Interviewer: What surface of the target, a bacterial single-stranded DNA-binding protein, does this antibody Fv cover?

Target: MLNKVIIMGRITADPELKKTASDKELTSFSVAVDQPPRNGEKKADFFRCTAWGNTAGFISKYFKKGAMILLEGSMHNDDYTDDKGVKHDGMTMTVTSASFTGERKEDASSEV

Starting Fv: VH: EVQLQQSGAELVRAGSSVKMSCKASGYTSTLSAFNWVKQRPGQGLEWIGYIFPVIDKIKYNEKFKGKTTLTVDKSSSTAYMQLRSLTSEDSAVYFCARWEGGEYPRALQYWGQGTTLTVSS VL: DIQMTQTTSSLSASLGDRVTISCRASQDISKFLNWYQQKPDGTVSLLIYYASDLHSGVPSRFSGSGSGTDYSLTISNLEQEDIATYFCQQNYRSSSTFGGGTKLEIK

Designer: It covers a patch of strands around Leu70, a helix bearing Lys61 and Tyr62, and a loop starting at Phe100. The structures are models, so every binding effect is a prediction rather than a measurement. Numbering is sequential along each chain. Binder residues carry VH or VL, and the rest are the target's.

Interviewer: The first candidate is VH Arg106Lys, where arginine rests against Phe100. What happens?

Designer: It is computed to be neutral, so the parent sequence, our running best, stays. Lysine also meets Phe100, probably through its similar carbon chain.

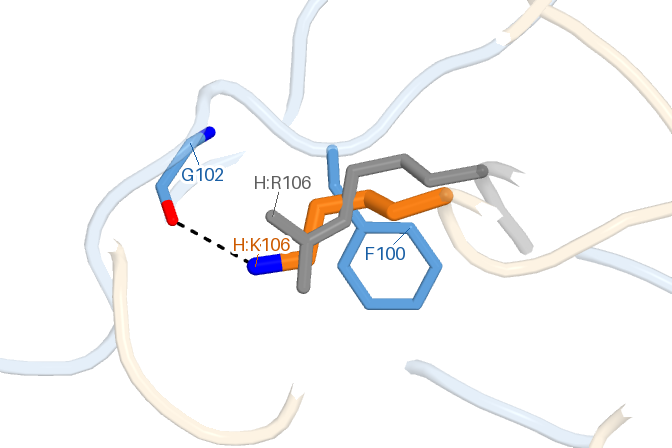
VH Arg106Lys near target Phe100, with the old side chain gray, the new orange and target residues blue. The close-ups each come from a single predicted structure, whose polar contacts are dashed; only those that persist from model to model count as bonds in the text.

Interviewer: What about VH Leu31Lys/Phe52Trp? Both original residues touch Leu70, and the leucine also reaches Leu71, Glu72 and Ser97 through Ser99.

Designer: The calculation strongly disfavors it, and no reliable binding arrangement emerges. Burying a charge or enlarging the ring could each be responsible.

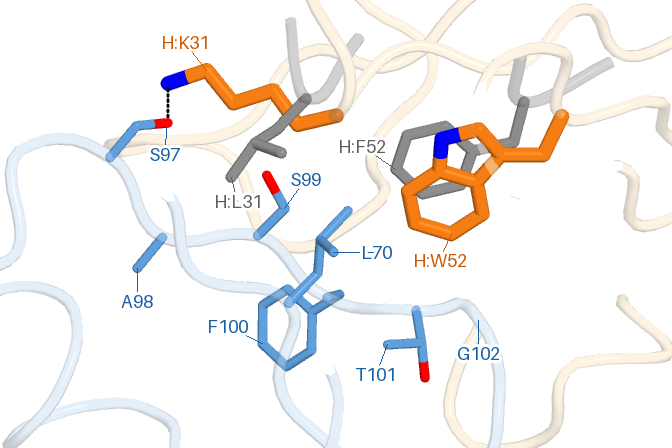
VH Leu31Lys/Phe52Trp near target Leu70 and Ser97 through Gly102.

Interviewer: And VH Phe52Trp/Arg106Lys, changing the contacts with Leu70 and Phe100?

Designer: This is computed to be highly unfavorable, with the Fv's placement uncertain. Since the lysine alone is tolerated, tryptophan is the likely cause, perhaps by crowding Leu70.

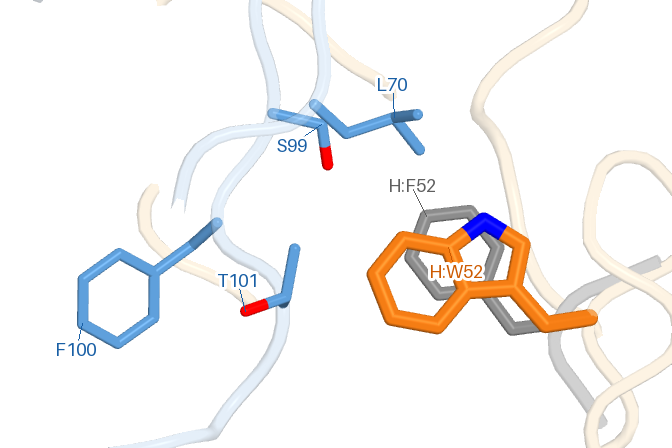
VH Phe52Trp near target Leu70 and Thr101.

Interviewer: VH Gly101 only grazes Ser97 through Ser99. How does VH Gly101Ala fare?

Designer: The calculation is indifferent. Alanine's contact stays just as light, so a methyl group apparently adds little.

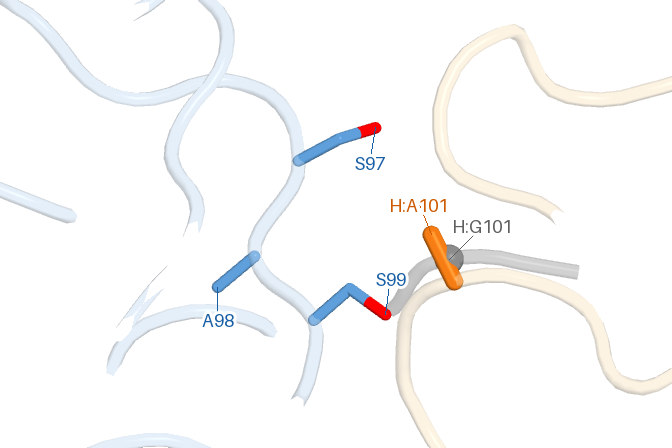
VH Gly101Ala beside target Ser97, Ala98 and Ser99.

Interviewer: VH Leu31Ser/Gly102Trp replaces the leucine on the strands and a glycine whose backbone hydrogen-bonds to Ala98. What follows?

Designer: It is heavily disfavored by the calculation, leaving no trustworthy complex. Lost nonpolar packing or added bulk could explain that.

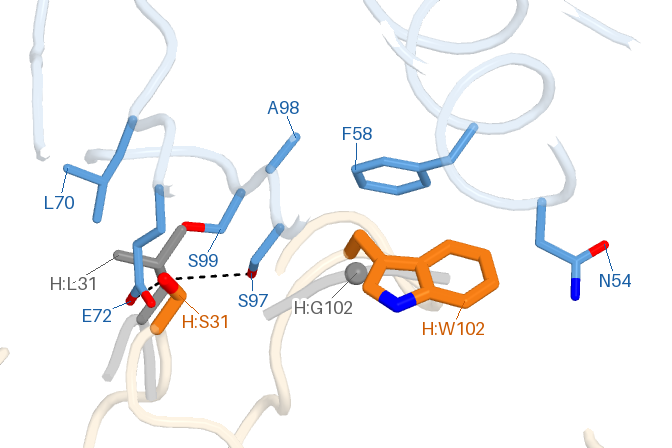
VH Leu31Ser/Gly102Trp with target Phe58, Leu70 and Ala98.

Interviewer: What about VH Gly102Val alone, at that Ala98 contact?

Designer: It is computed to be unfavorable. Valine leans on Ser97, and the backbone bond disappears. A side chain may be awkward to accommodate so near the strand.

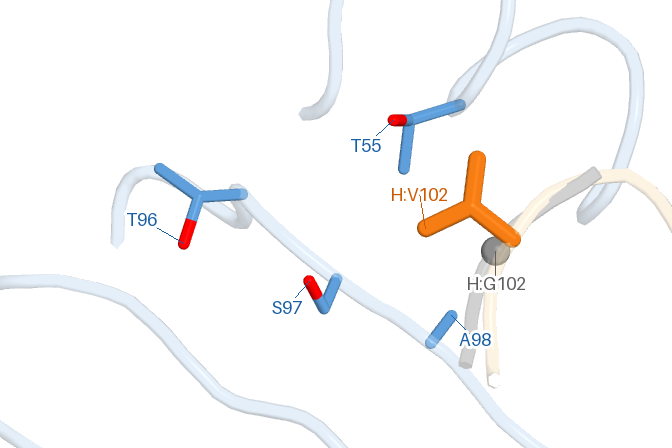
VH Gly102Val beside target Ser97 and Ala98.

Interviewer: Consider VH Tyr50Asn/VL Phe32Met. The tyrosine skims Thr101 and Gly102, while the phenylalanine lies against Tyr62 and Phe100.

Designer: The calculation sharply disfavors the pair and cannot place the Fv reliably. Either aromatic ring may help shape the binding surface.

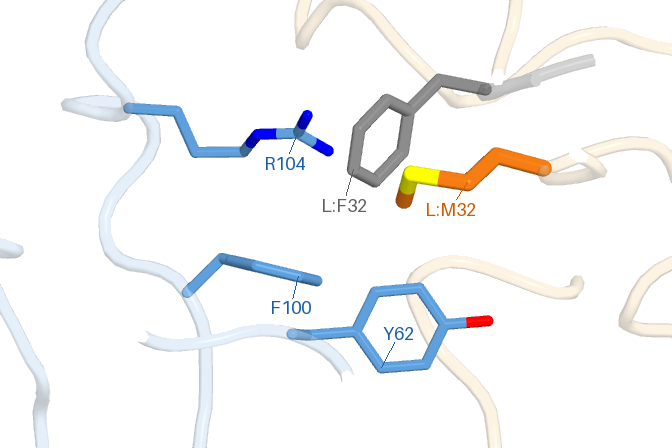
VL Phe32Met near target Tyr62 and Phe100.

Interviewer: And VH Gly102Tyr/VL Ser95Glu, changing Ala98's partner and a serine without lasting target contact?

Designer: That is disfavored by the calculation. The Ala98 bond survives and glutamate stays unengaged, but VH Lys57 loses its bond to Thr101. The contacts don't reveal which edit is responsible.

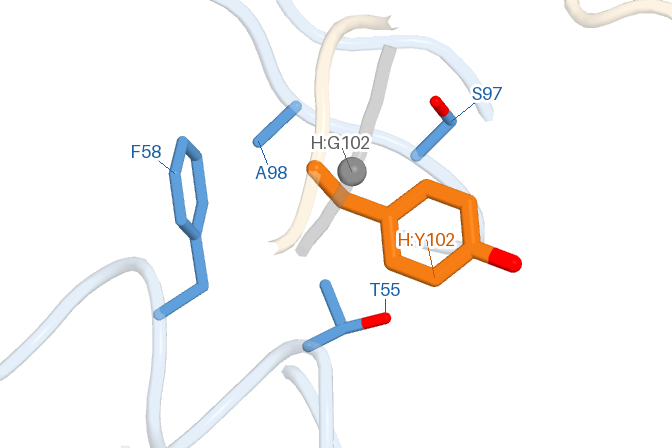
VH Gly102Tyr near target Phe58 and Ala98.

Interviewer: How about VH Gly102Thr/Arg106Trp, at the Ala98 and Phe100 contacts?

Designer: It is computed to be about even, so the starting design remains the parent sequence. Threonine loses the backbone bond, tryptophan covers Phe100 and target Gly102, and VH Ser29 hydrogen-bonds to Glu72 and Ser97. Gains may offset the loss.

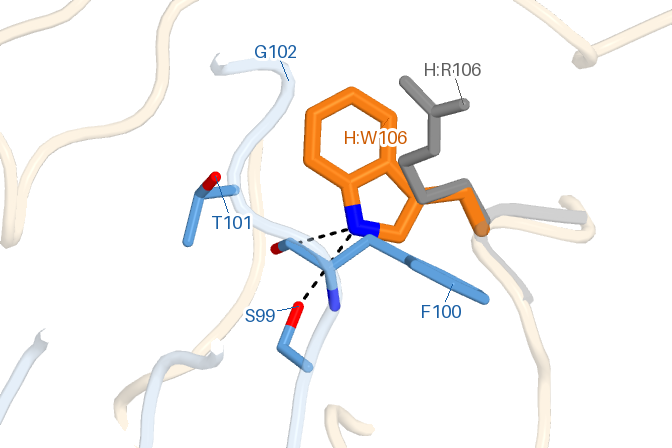
VH Arg106Trp near target Phe100 and Gly102.

Interviewer: Take VH Lys57Arg/Arg106Met. The lysine hydrogen-bonds to Thr101's backbone, and the old arginine touches Phe100.

Designer: The pair is favored by the calculation and becomes the parent sequence. VH Arg57 keeps the bond, methionine contacts Phe100 and Arg104, and VH Tyr50 now bonds to target Gly102's backbone. An uncharged chain may suit a spot near positive Arg104, though neither edit is isolated.

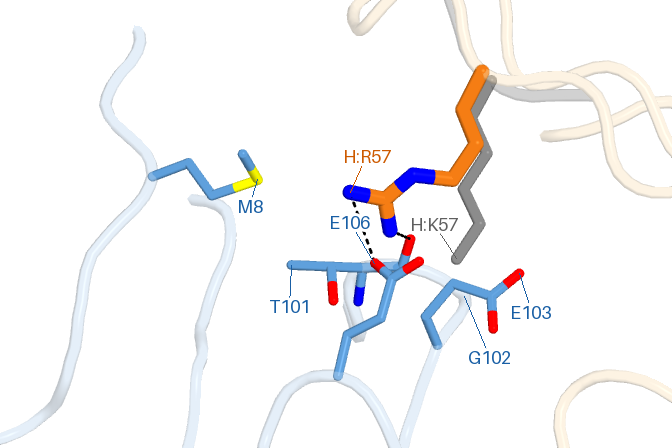
VH Lys57Arg near target Thr101 and Glu103.

Interviewer: VH Tyr104 merely brushes Phe58. What does VH Tyr104Ser do?

Designer: It is computed to be favorable and is carried forward. Serine lightly touches Phe58 and Phe100, VL Asp53 gains a hydrogen bond to Tyr62, and VL Tyr50 leaves Lys61. Removing an underused ring may let neighboring loops settle.

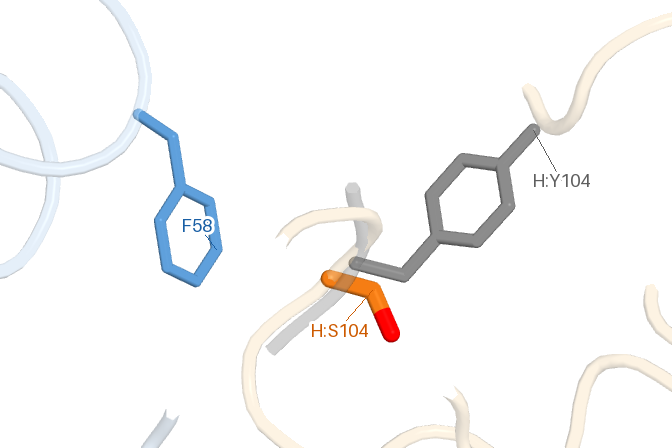
VH Tyr104Ser beside target Phe58.

Interviewer: And VL Tyr92Trp, where the tyrosine's backbone hydrogen-bonds to Arg104?

Designer: The calculation finds no real difference, so tyrosine stays. Tryptophan keeps the bond, which needs no particular ring, and adds packing against Arg104 without evident benefit.

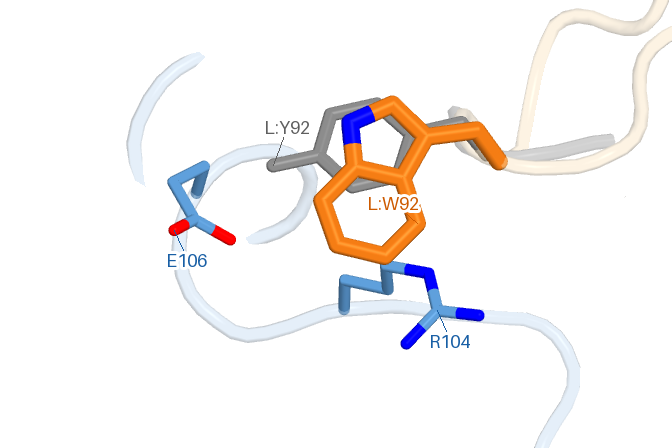
VL Tyr92Trp near target Arg104 and Glu106.

Interviewer: What of VH Arg57Ser/Gly101Ile? The arginine engages Thr101 and Glu103, and the glycine sits loosely by Ser97 through Ser99.

Designer: It is computed to be very unfavorable. Isoleucine presses against Ser97 and Ser99, but serine loses touch with the target and VH Tyr50's hydrogen bond goes. Shorter reach or crowding could be to blame.

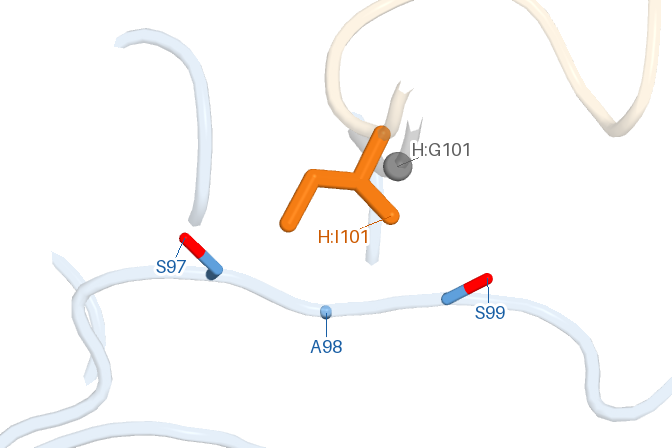
VH Gly101Ile beside target Ser97 through Ser99.

Interviewer: In VH Thr30Ile/Ser104Glu, the outgoing threonine hydrogen-bonds to Glu72, and the serine grazes Phe58 and Phe100. The result?

Designer: The calculation disfavors it. Isoleucine contacts Ile6 and Glu72 but has no hydroxyl to offer, while glutamate only skims Phe58. Depriving Glu72 of a polar partner is a plausible cost, as is the added charge.

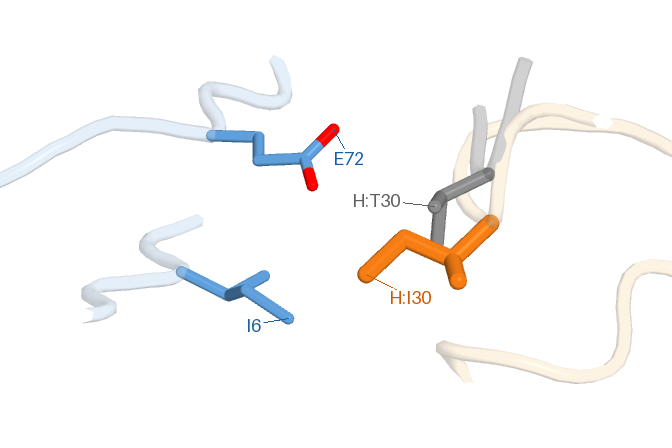
VH Thr30Ile near target Ile6 and Glu72.

Interviewer: VL Ser30Arg/Arg93Tyr replaces residues with no persistent target contact. How does it compare?

Designer: It is computed to be favorable, and both edits join the parent sequence. Tyrosine lies along Lys105, Glu106 and Asp107, and VL Asp1's backbone bonds to Asp107, although VL Tyr92 loses its Arg104 bond. VL Arg30 remains unengaged. The ring may steady the target loop, but the edits' contributions aren't separated.

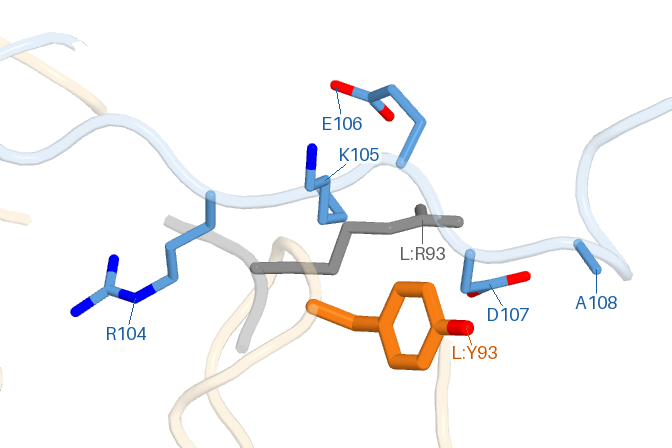
VL Arg93Tyr alongside target Lys105 through Asp107.

Interviewer: What about VH Pro105Ser/Met106Leu? Proline contacts Tyr62 and Phe100, and methionine now meets Phe100 and target Gly102.

Designer: It is strongly disfavored by the calculation. Serine bonds to Phe100's backbone and leucine touches both rings, yet hydrogen bonds from VH Arg57 to Thr101's side chain and VL Asn91 to Arg104 vanish. Proline's rigidity or methionine's unbranched reach may matter.

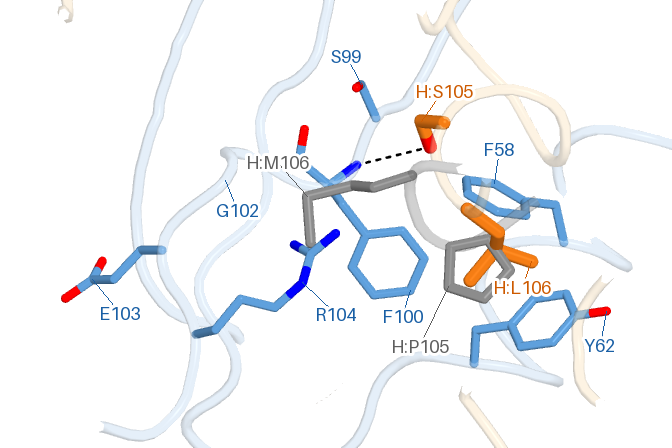
VH Pro105Ser/Met106Leu near target Tyr62 and Phe100.

Interviewer: And VL Tyr50Phe, whose original ring now rests on Lys61 and Tyr62?

Designer: It is computed to be neutral and isn't kept. Phenylalanine makes the same contacts, suggesting that the hydroxyl is dispensable.

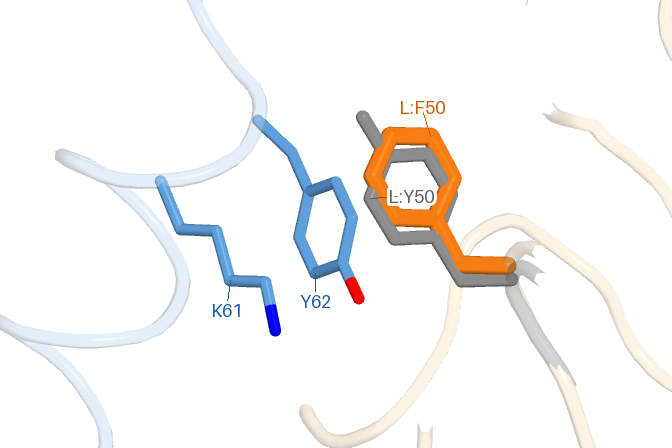
VL Tyr50Phe beside target Lys61 and Tyr62.

Interviewer: VH Val54 sits against Ile6. What happens with VH Val54Trp?

Designer: It is computed to be markedly unfavorable. Tryptophan spreads across Ile6, Leu70 and Glu72, while VH Thr30 loses its bond to Glu72. The large ring probably disrupts a close fit.

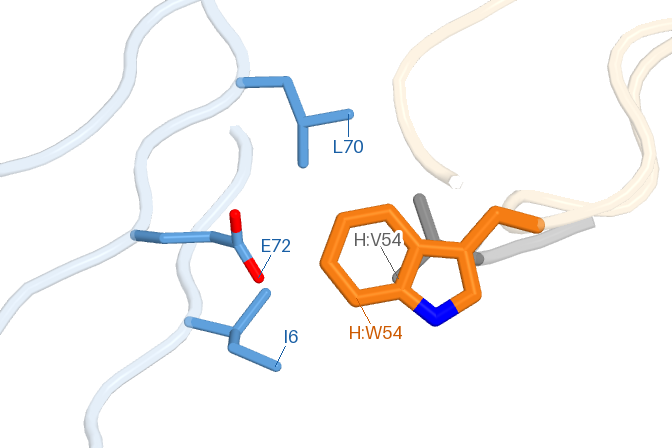
VH Val54Trp near target Ile6, Leu70 and Glu72.

Interviewer: Which design comes out best overall?

Designer: The one carrying VH Lys57Arg/Tyr104Ser/Arg106Met and VL Ser30Arg/Arg93Tyr. The calculation strongly favors it over the start and models its interface confidently.

Its sequence: VH: EVQLQQSGAELVRAGSSVKMSCKASGYTSTLSAFNWVKQRPGQGLEWIGYIFPVIDRIKYNEKFKGKTTLTVDKSSSTAYMQLRSLTSEDSAVYFCARWEGGESPMALQYWGQGTTLTVSS VL: DIQMTQTTSSLSASLGDRVTISCRASQDIRKFLNWYQQKPDGTVSLLIYYASDLHSGVPSRFSGSGSGTDYSLTISNLEQEDIATYFCQQNYYSSSTFGGGTKLEIK

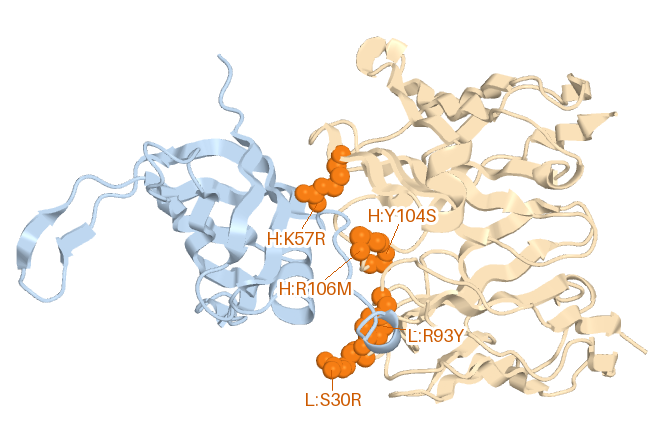
The final complex, with the target pale blue, the binder pale orange and changed side chains as orange spheres.

Interviewer: So what does this target want from a binder?

Designer: On the strands, the predictions favor fitted nonpolar side chains, with VH Leu31, Phe52, Val54 and Ile55 covering the target's Ile6, Met8 and Leu70, and VH Thr30 offering Glu72 a hydroxyl. Around the target's aromatic rings, they favor VH Pro105, uncharged VH Met106 and a small residue at VH 104. A ring at VL 50 and the negative charge of VL Asp53 meet Lys61. Along the loop, the favored design has a long hydrogen-bond donor at VH 57 and tyrosines at VH 50 and VL 93. Several of these preferences rest on paired edits.

The predictions argue against tryptophan at VH 52 or 54, and they leave glycine the safest choice at VH 102. Extra contact is no reliable gain when it disturbs the existing fit.